# A nanobody against a Roseibium surface protein

The surface this nanobody covers combines a stretch of helix with neighboring strands and loops. It belongs to an RT0821/Lpp0805 family surface protein from Roseibium, and our sequence may be just one domain of it.

Target: MQVGTDDLKTPTILTGSIPSAADEAYTDLSVEDRQSIAKNFDTLDKDLASGAGLDDLKLPWLNGISGNSGTISEINSTAFTQTGCLGFKTTANTISGIKLYSGTACRDITQKFAVTALTVSDA

Starting nanobody: QVQLVESGGGLVQAGGSLRLSCAASGFIPSDDTFYWYRQAPGKEREWVAAIDWSSGITEYADSVKGRFTISRDNAKNTVYLQMNSLKPEDTAVYYCYVDQDDRYWGQGTQVTVSA

Computed backbone of the complex, before any changes:
């Protein structure tokens, strides 16, 4: 087993370990990217209790700081009343290319959503 | 308080063009995104286009990609939607939307595309 380094001069591939899909997602999408995603869910208040039509809904997100953007889909509110959380998928256009992500966003008592889990999905 | 006022809607033949405007007053620019939505009779409101105010990056719904262009004018605090190659399916009330410190919608402007 080889252990890679974090040195800036030479990238090293870790033999015998692979970064998790969550580690990759958080490397690809910054805190600000995740905030841009979450803002879209704040517009869904009137539909969340019913859940009707959410999984067909497409919502954009754009982060002007990173230049990253994407389209949210497959929004799932079935557990929202009990947990305050939504499931979702999103594409992202980043310097790493176009990938698909699966995530969870949760709303606190101030009614603002935050992304609480994110993973790269297999294409 | 942000106020959004849409204008530029009207009746146009299929294949024609219209330019919608959304004048924003009370808007304090940040990393906010402006949106165009539309709602046809008997249908749910759907997203059409979005622009990040500060960077100018854009996203489009697949149904309008290549035909519609969203833009903004910082000096006039105005967002535009240039709609080309209009189809009868584009007939709807078009709404401007921004979520800054609250959710702000315009009154809507009617676009009607005749066959």
């Amino acid at each position: 087993m080889q252990v890679g380094t974090d040195d800036l001069k030479t990238p090293t591939i870790l033999t015998g370990s692979i970064p998790s899909a969550a580690d990759e997602a958080y490397t690809d999408l910054s805190v600000e990217d995740r905030q841009s995603i979450a803002k879209n869910f704040d517009t869904l208040d009137k539909d969340l209790a019913s859940g009707a039509g959410l999984d067909d809904l497409k919502l954009p997100w754009l982060n002007g700081i990173s230049g990253n953007s994407g389209t949210i889909s497959e929004i799932n509110s079935t557990a929202f009343t009990q947990t305050g959380c939504l499931g979702f998928k999103t594409t992202a256009n980043t310097i790493s290319g176009i990938k698909l992500y699966s995530g969870t966003a949760c709303r606190d008592i101030t009614q603002k959503f935050a992304v609480t889990a994110l993973t790269v999905s297999d294409a | 308080q942000v106020q959004l006022v849409e204008s530029g809607g009207g009746l146009v033949q299929a294949g024609g063009s219209l330019r919608l405007s959304c004048a924003a007053s009370g808007f304090i620019p940040s990393d906010d995104t402006f949106y165009w939505y539309r709602q046809a009779p008997g249908k749910e409101r759907e997203w059409v286009a979005a622009i990040d105010w500060s960077s100018g990056i854009t996203e489009y719904a697949d149904s309008v990609k290549g035909r519609f262009t969203i833009s903004r004018d910082n000096a006039k605090n105005t967002v535009y939607l240039q709609m080309n190659s209009l189809k009868p399916e584009d007939t709807a009330v078009y709404y401007c939307y921004v979520d800054q410190d609250d959710r702000y919608w315009g009154q809507g402007t009617q676009v009607t595309v005749s066959a």

All structures and outcomes here are computed, with each predicted complex judged at its interface; nothing is measured. Numbering is sequential along each chain, without an antibody scheme.

At the start, the binder's Tyr35, Trp47 and Ala50 gather around target Pro60. Its CDR2 loop covers target Leu62 and the residues beyond, while Arg103 in CDR3 reaches the helix. We compare each variant with the template, the best design so far.

## 1. Glu59Asp

The binder's Glu59 rests against target Pro60, Leu62 and Ser69 and hydrogen-bonds to Ser69 and Asn93. With aspartate, computed binding goes down, and no reliable pose emerges. The charge is unchanged, so the shorter side chain probably cannot reach those partners.

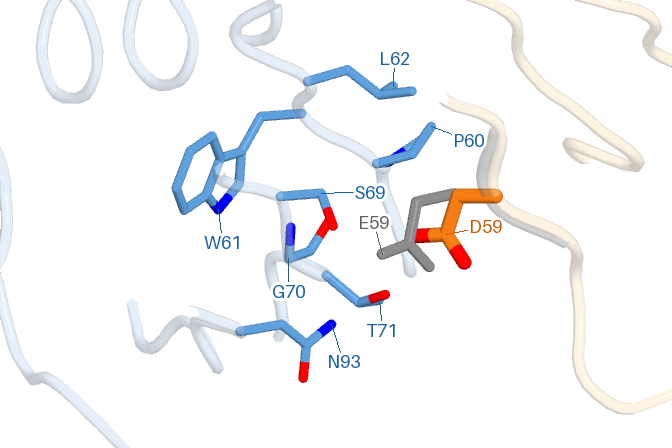
Glu59Asp overlaid on the template's pose, with the old side chain gray, the new one orange, and target residues including Ser69 and Asn93 blue. Dashes in these pictures mark polar contacts in a single prediction; the text follows the consensus of the predictions, so the two can differ.

## 2. Asp32Asn/Ile51Pro

In the binder, Asp32 has no lasting target contact, and Ile51 only grazes target Leu62. The pair is predicted to destabilize the complex severely, leaving its arrangement uncertain. Proline may distort the strand leading into CDR2, although we cannot separate the two effects.

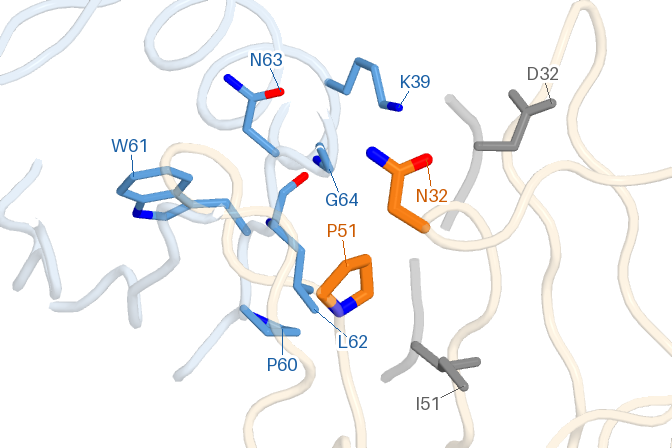
Asp32Asn/Ile51Pro overlaid on the template's pose, near target Lys39 and Leu62.

## 3. Ile57Leu/Arg103Ser

Binder Ile57 lies against target Leu62 and Gly67, while binder Arg103 touches target Asp42 and Thr43 and hydrogen-bonds to the Asp42 backbone. Computed binding falls sharply. Serine may be too short to reach the helix, but without a dependable pose, neither substitution can be singled out.

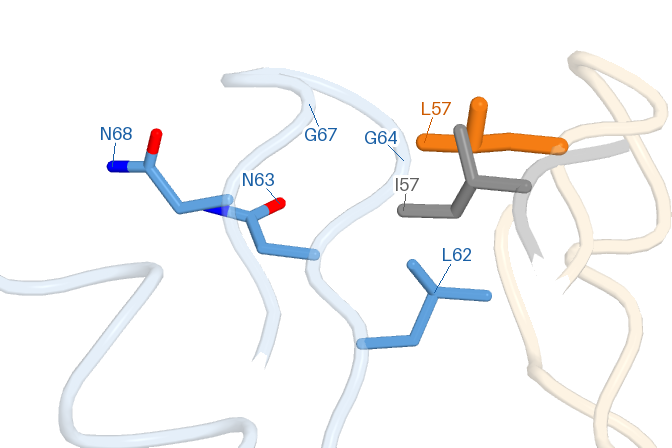
Ile57Leu beside target Leu62 and Gly67.

## 4. Tyr35Pro/Arg103Leu

Here the binder exchanges Tyr35, which contacts target Pro60, and Arg103, its link to the helix. This is predicted to be strongly deleterious, and the binder's placement becomes unclear. Proline could disrupt its strand, and leucine cannot make a side-chain hydrogen bond; either might contribute.

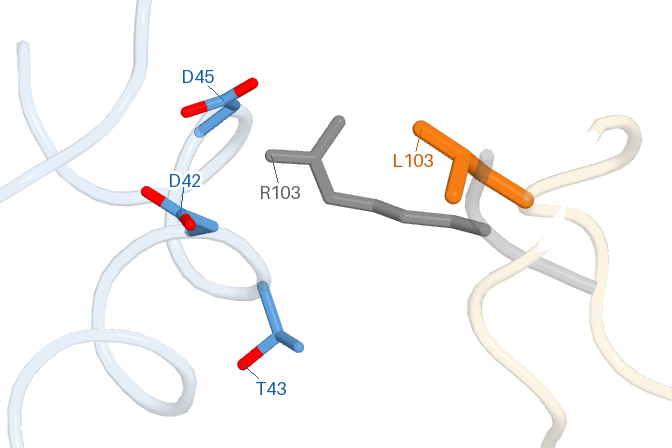
Arg103Leu overlaid on the template's pose, near target Asp42, Thr43 and Asp45.

## 5. Asp52Glu/Glu59Val

Binder Asp52 touches target Leu62, and binder Glu59 supplies hydrogen bonds to target Ser69 and Asn93. Together, these substitutions send computed binding steeply down, with no trustworthy pose. Valine cannot form those bonds, which makes it a plausible suspect, though it is not tested alone.

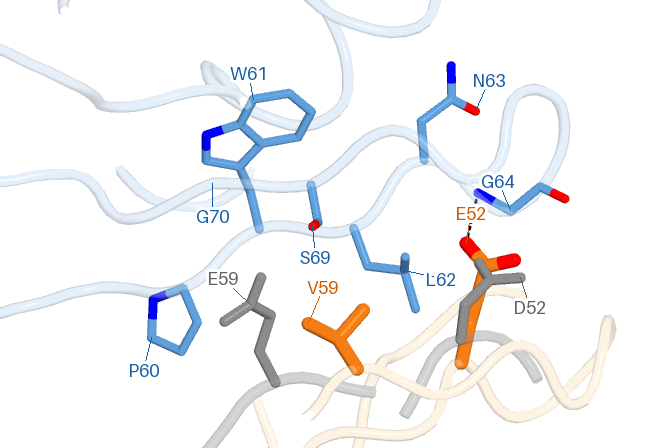
Asp52Glu/Glu59Val overlaid with the old side chains, near target Leu62 and Ser69.

## 6. Asp52Phe

Now only binder Asp52 changes, placing an aromatic ring where an acid meets target Leu62. The prediction is a large destabilization, without a settled pose. Even beside a hydrophobic neighbor, this position may need a polar group or lack room for a ring.

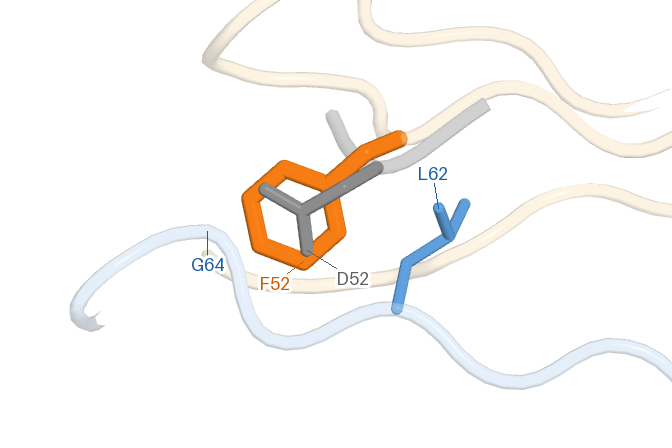
Asp52Phe near target Leu62 and Gly64.

## 7. Ile57Val

This substitution trims one carbon from binder Ile57, which contacts target Leu62 and Gly67. Computed binding drops heavily, and the pose is unresolved. Valine is still hydrophobic, so we might infer that reach matters here.

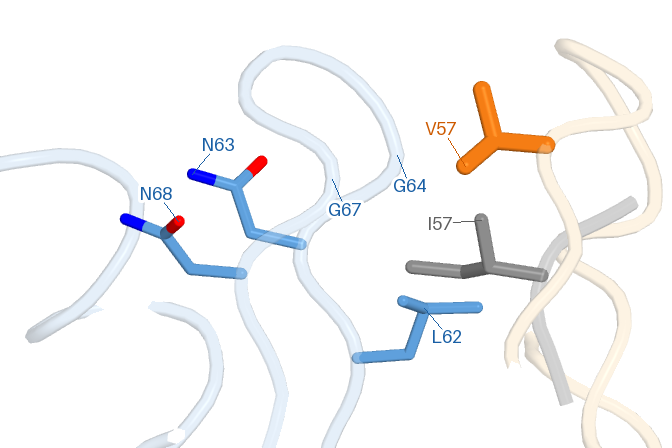
Ile57Val near target Leu62 and Gly67.

## 8. Tyr35Ile/Arg103Tyr

We return to binder Tyr35, against target Pro60, and binder Arg103, against target Asp42 and Thr43. The combination is predicted to be about neutral, so the template stays.

Ile35 keeps the Pro60 contact, Tyr103 has no steady partner, and binder Trp47 gains a hydrogen bond to the backbone of target Lys58. Gains may offset losses, and the arginine appears dispensable in this setting.

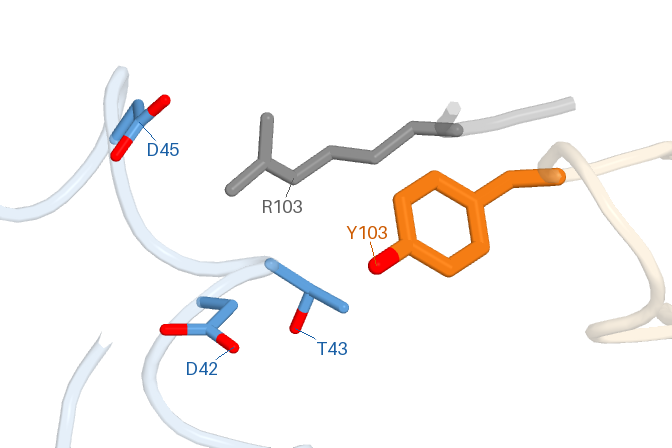
Arg103Tyr near target Asp42, Thr43 and Asp45.

## 9. Thr33Asp/Ile57Leu

Binder Thr33 just brushes target Leu62, while binder Ile57 sits against Leu62 and Gly67. Computed binding goes up, and this variant becomes the template.

Asp33 forms a salt bridge with target Lys39. Leu57 keeps the isoleucine's contacts and adds target Ser69. Charge pairing and a closer hydrophobic fit could both help, but their shares are unknown. Leucine is evidently tolerated here, which shifts suspicion in variant 3 toward Arg103Ser.

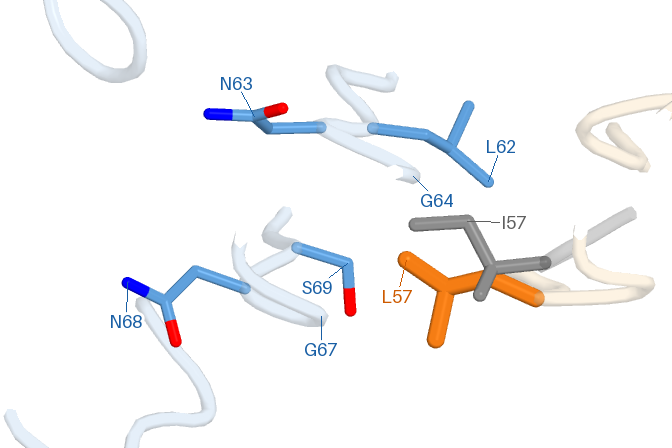
Ile57Leu among target Leu62, Gly67 and Ser69.

## 10. Asp52Leu

In the new template, binder Asp52 still touches target Leu62. Leucine in its place is predicted to be highly deleterious, and yields no convincing pose. With a second hydrophobic residue faring badly, polarity or charge looks more important than ring size.

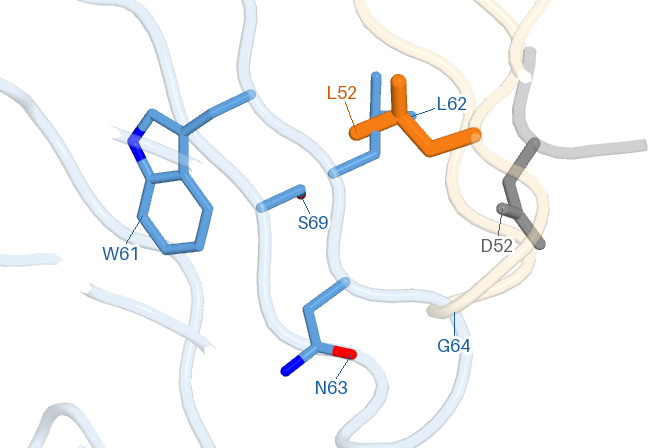
Asp52Leu overlaid on the template's pose, near target Leu62 and Gly64.

## 11. Ala50Glu/Arg103Phe

Binder Ala50 nestles against target Pro60, and binder Arg103 now contacts target Thr43. A large fall in computed binding follows, with the pose in doubt. A bulky, charged glutamate may crowd the proline, although phenylalanine could also be responsible.

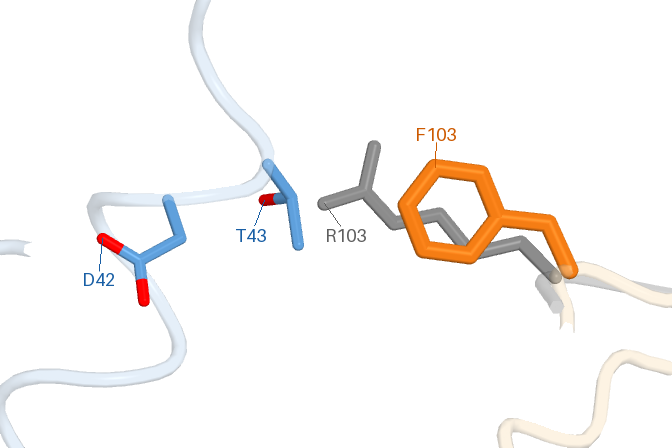
Arg103Phe overlaid on the template's pose, near target Asp42 and Thr43.

## 12. Asp52Glu

This variant lengthens binder Asp52, next to target Leu62, while keeping its charge. Computed binding is essentially unchanged, and we keep the template.

Glu52 only skims target Leu62 and Gly64, and binder Glu59 loses a hydrogen bond that the template makes to target Thr71. Either acid seems acceptable at 52, pointing again to Glu59Val in variant 5, though the template differed there.

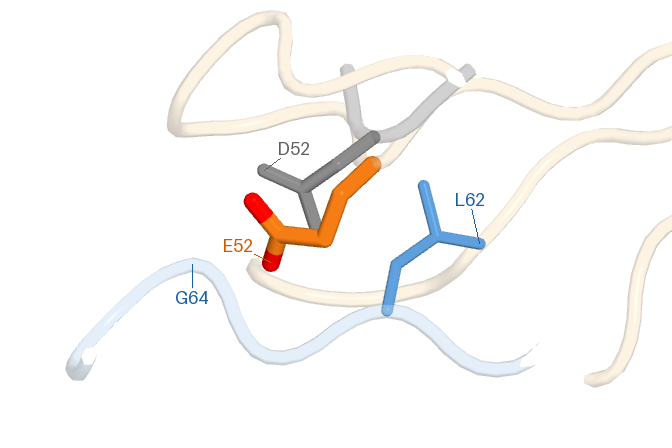
Asp52Glu beside target Leu62 and Gly64.

## 13. Leu57Ile/Asp99Lys

Binder Leu57 spans target Leu62, Gly67 and Ser69, while binder Asp99 makes faint contact with target Thr43. These substitutions are predicted to destabilize the complex greatly.

Ile57 touches target Leu62 and Asn63, giving up Gly67 and Ser69. Lys99 lies against Thr43, and binder Glu59 loses its bond to target Thr71. The altered CDR2 fit may be costly, as may a positive charge near the target's lysines; this pair cannot tell us which.

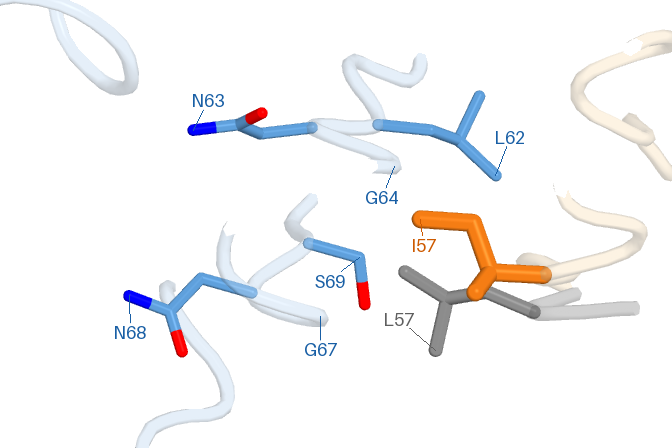
Leu57Ile near target Leu62, Asn63, Gly67 and Ser69.

## 14. Ser55Arg

The binder's small Ser55 sits against Gly64 in a target loop. With arginine there, computed binding goes down.

Arg55 hydrogen-bonds to the backbone of target Gly64 and Ile65 and touches Gly67. Binder Asp33 gains contact with target Leu62, and binder Asp62 forms a salt bridge with target Lys58. However, binder Leu57 loses target Leu62. That hydrophobic contact may be worth more than all the additions.

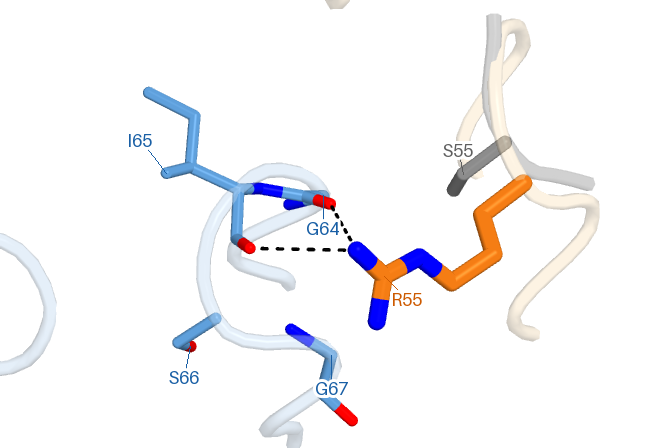
Ser55Arg beside target Gly64, Ile65 and Gly67.

## 15. Asp52Asn/Glu59Gly

Binder Asp52 touches target Leu62. Binder Glu59, in this template, hydrogen-bonds to target Ser69, Thr71, Asn93 and the Gly70 backbone. The predicted effect is severely deleterious, and no clear pose remains. Glycine removes the side chain behind that network, a likely cause, though neutralizing position 52 may also matter.

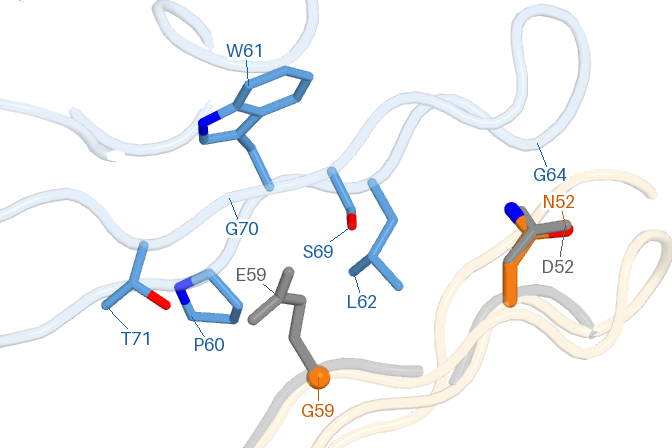
Asp52Asn/Glu59Gly overlaid on the template's pose, near target Leu62, Ser69, Gly70 and Thr71.

## 16. Leu57Phe

An aromatic ring replaces binder Leu57 against target Leu62, Gly67 and Ser69. Computed binding plunges, and the model cannot place the binder reliably. Taken with the valine result, this suggests a site suited to a medium-sized aliphatic side chain.

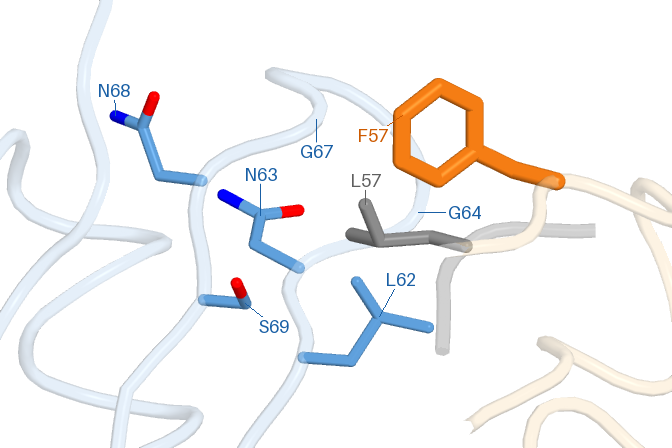
Leu57Phe near target Leu62, Gly67 and Ser69.

## 17. Asp99Tyr

Binder Asp99, in CDR3, has only a glancing contact with target Thr43. Tyrosine is predicted to stabilize the complex, and we carry it forward.

Tyr99 lies against target Asp42 and Thr43 and hydrogen-bonds to Lys112. Further hydrogen bonds appear from binder Tyr35 to target Asn40, and from binder Tyr97 and Arg103 to the backbones of target Thr43 and Leu44, respectively. Meanwhile, binder Asp52, Glu59 and Arg103 lose their respective links to target Leu62, Thr71 and Thr43. The ring probably seats the binder more closely on the helix, and removing an acid near Asp42 may help too.

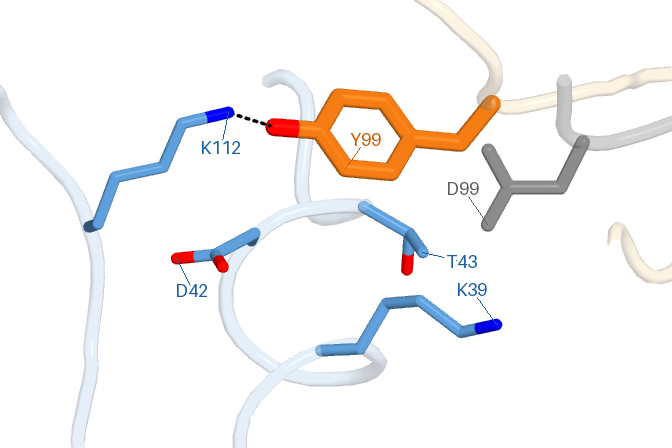
Asp99Tyr among target Lys39, Asp42, Thr43 and Lys112.

## The resulting design

The best design carries Thr33Asp/Ile57Leu/Asp99Tyr. Its computed binding is far above the starting nanobody's, and its interface is predicted with confidence.

Final nanobody: QVQLVESGGGLVQAGGSLRLSCAASGFIPSDDDFYWYRQAPGKEREWVAAIDWSSGLTEYADSVKGRFTISRDNAKNTVYLQMNSLKPEDTAVYYCYVYQDDRYWGQGTQVTVSA

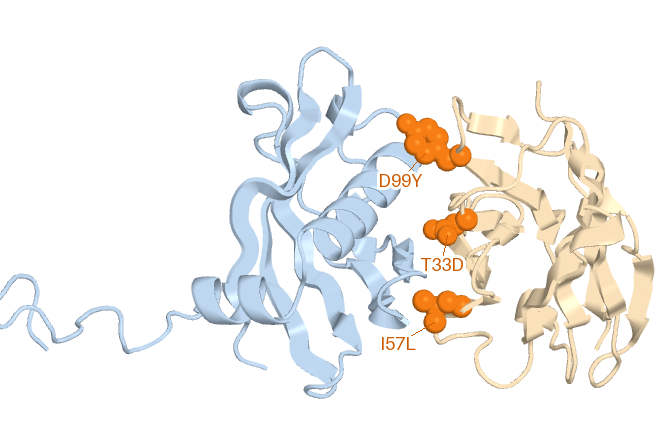
The final complex, with the target pale blue, the binder pale orange, and side chains that differ from the start as orange spheres.

## What this target wants

On the strands, the predictions favor hydrophobic cover with a polar anchor. Binder Tyr35, Trp47 and the small Ala50 surround target Pro60. Position 57 suits a medium-sized aliphatic residue, here leucine, against target Leu62 and Gly67. Position 59 favors glutamate, long enough to hydrogen-bond to target Ser69. Nearby, the models prefer an acid at 52 and serine over arginine at 55.

On the helix, they favor aromatics that can also hydrogen-bond: binder Tyr99 against target Asp42 and Thr43, supported by Tyr97. Binder Arg103 bonds to the target backbone, although it sits near the like-charged target Arg107. From the framework, binder Glu44 pairs with target Lys46, and binder Trp105 bonds to target Asp45. Binder Asp33 is retained, but its salt bridge is not among the final contacts, so its role is uncertain.

The predictions argue against shortening Glu59, placing hydrophobic residues at 52, or using valine or phenylalanine at 57. Prolines at 35 and 51 and glutamate at 50 are also suspect, though tested only in pairs. Extra polar contacts deserve caution when they come at the expense of the fit against target Leu62.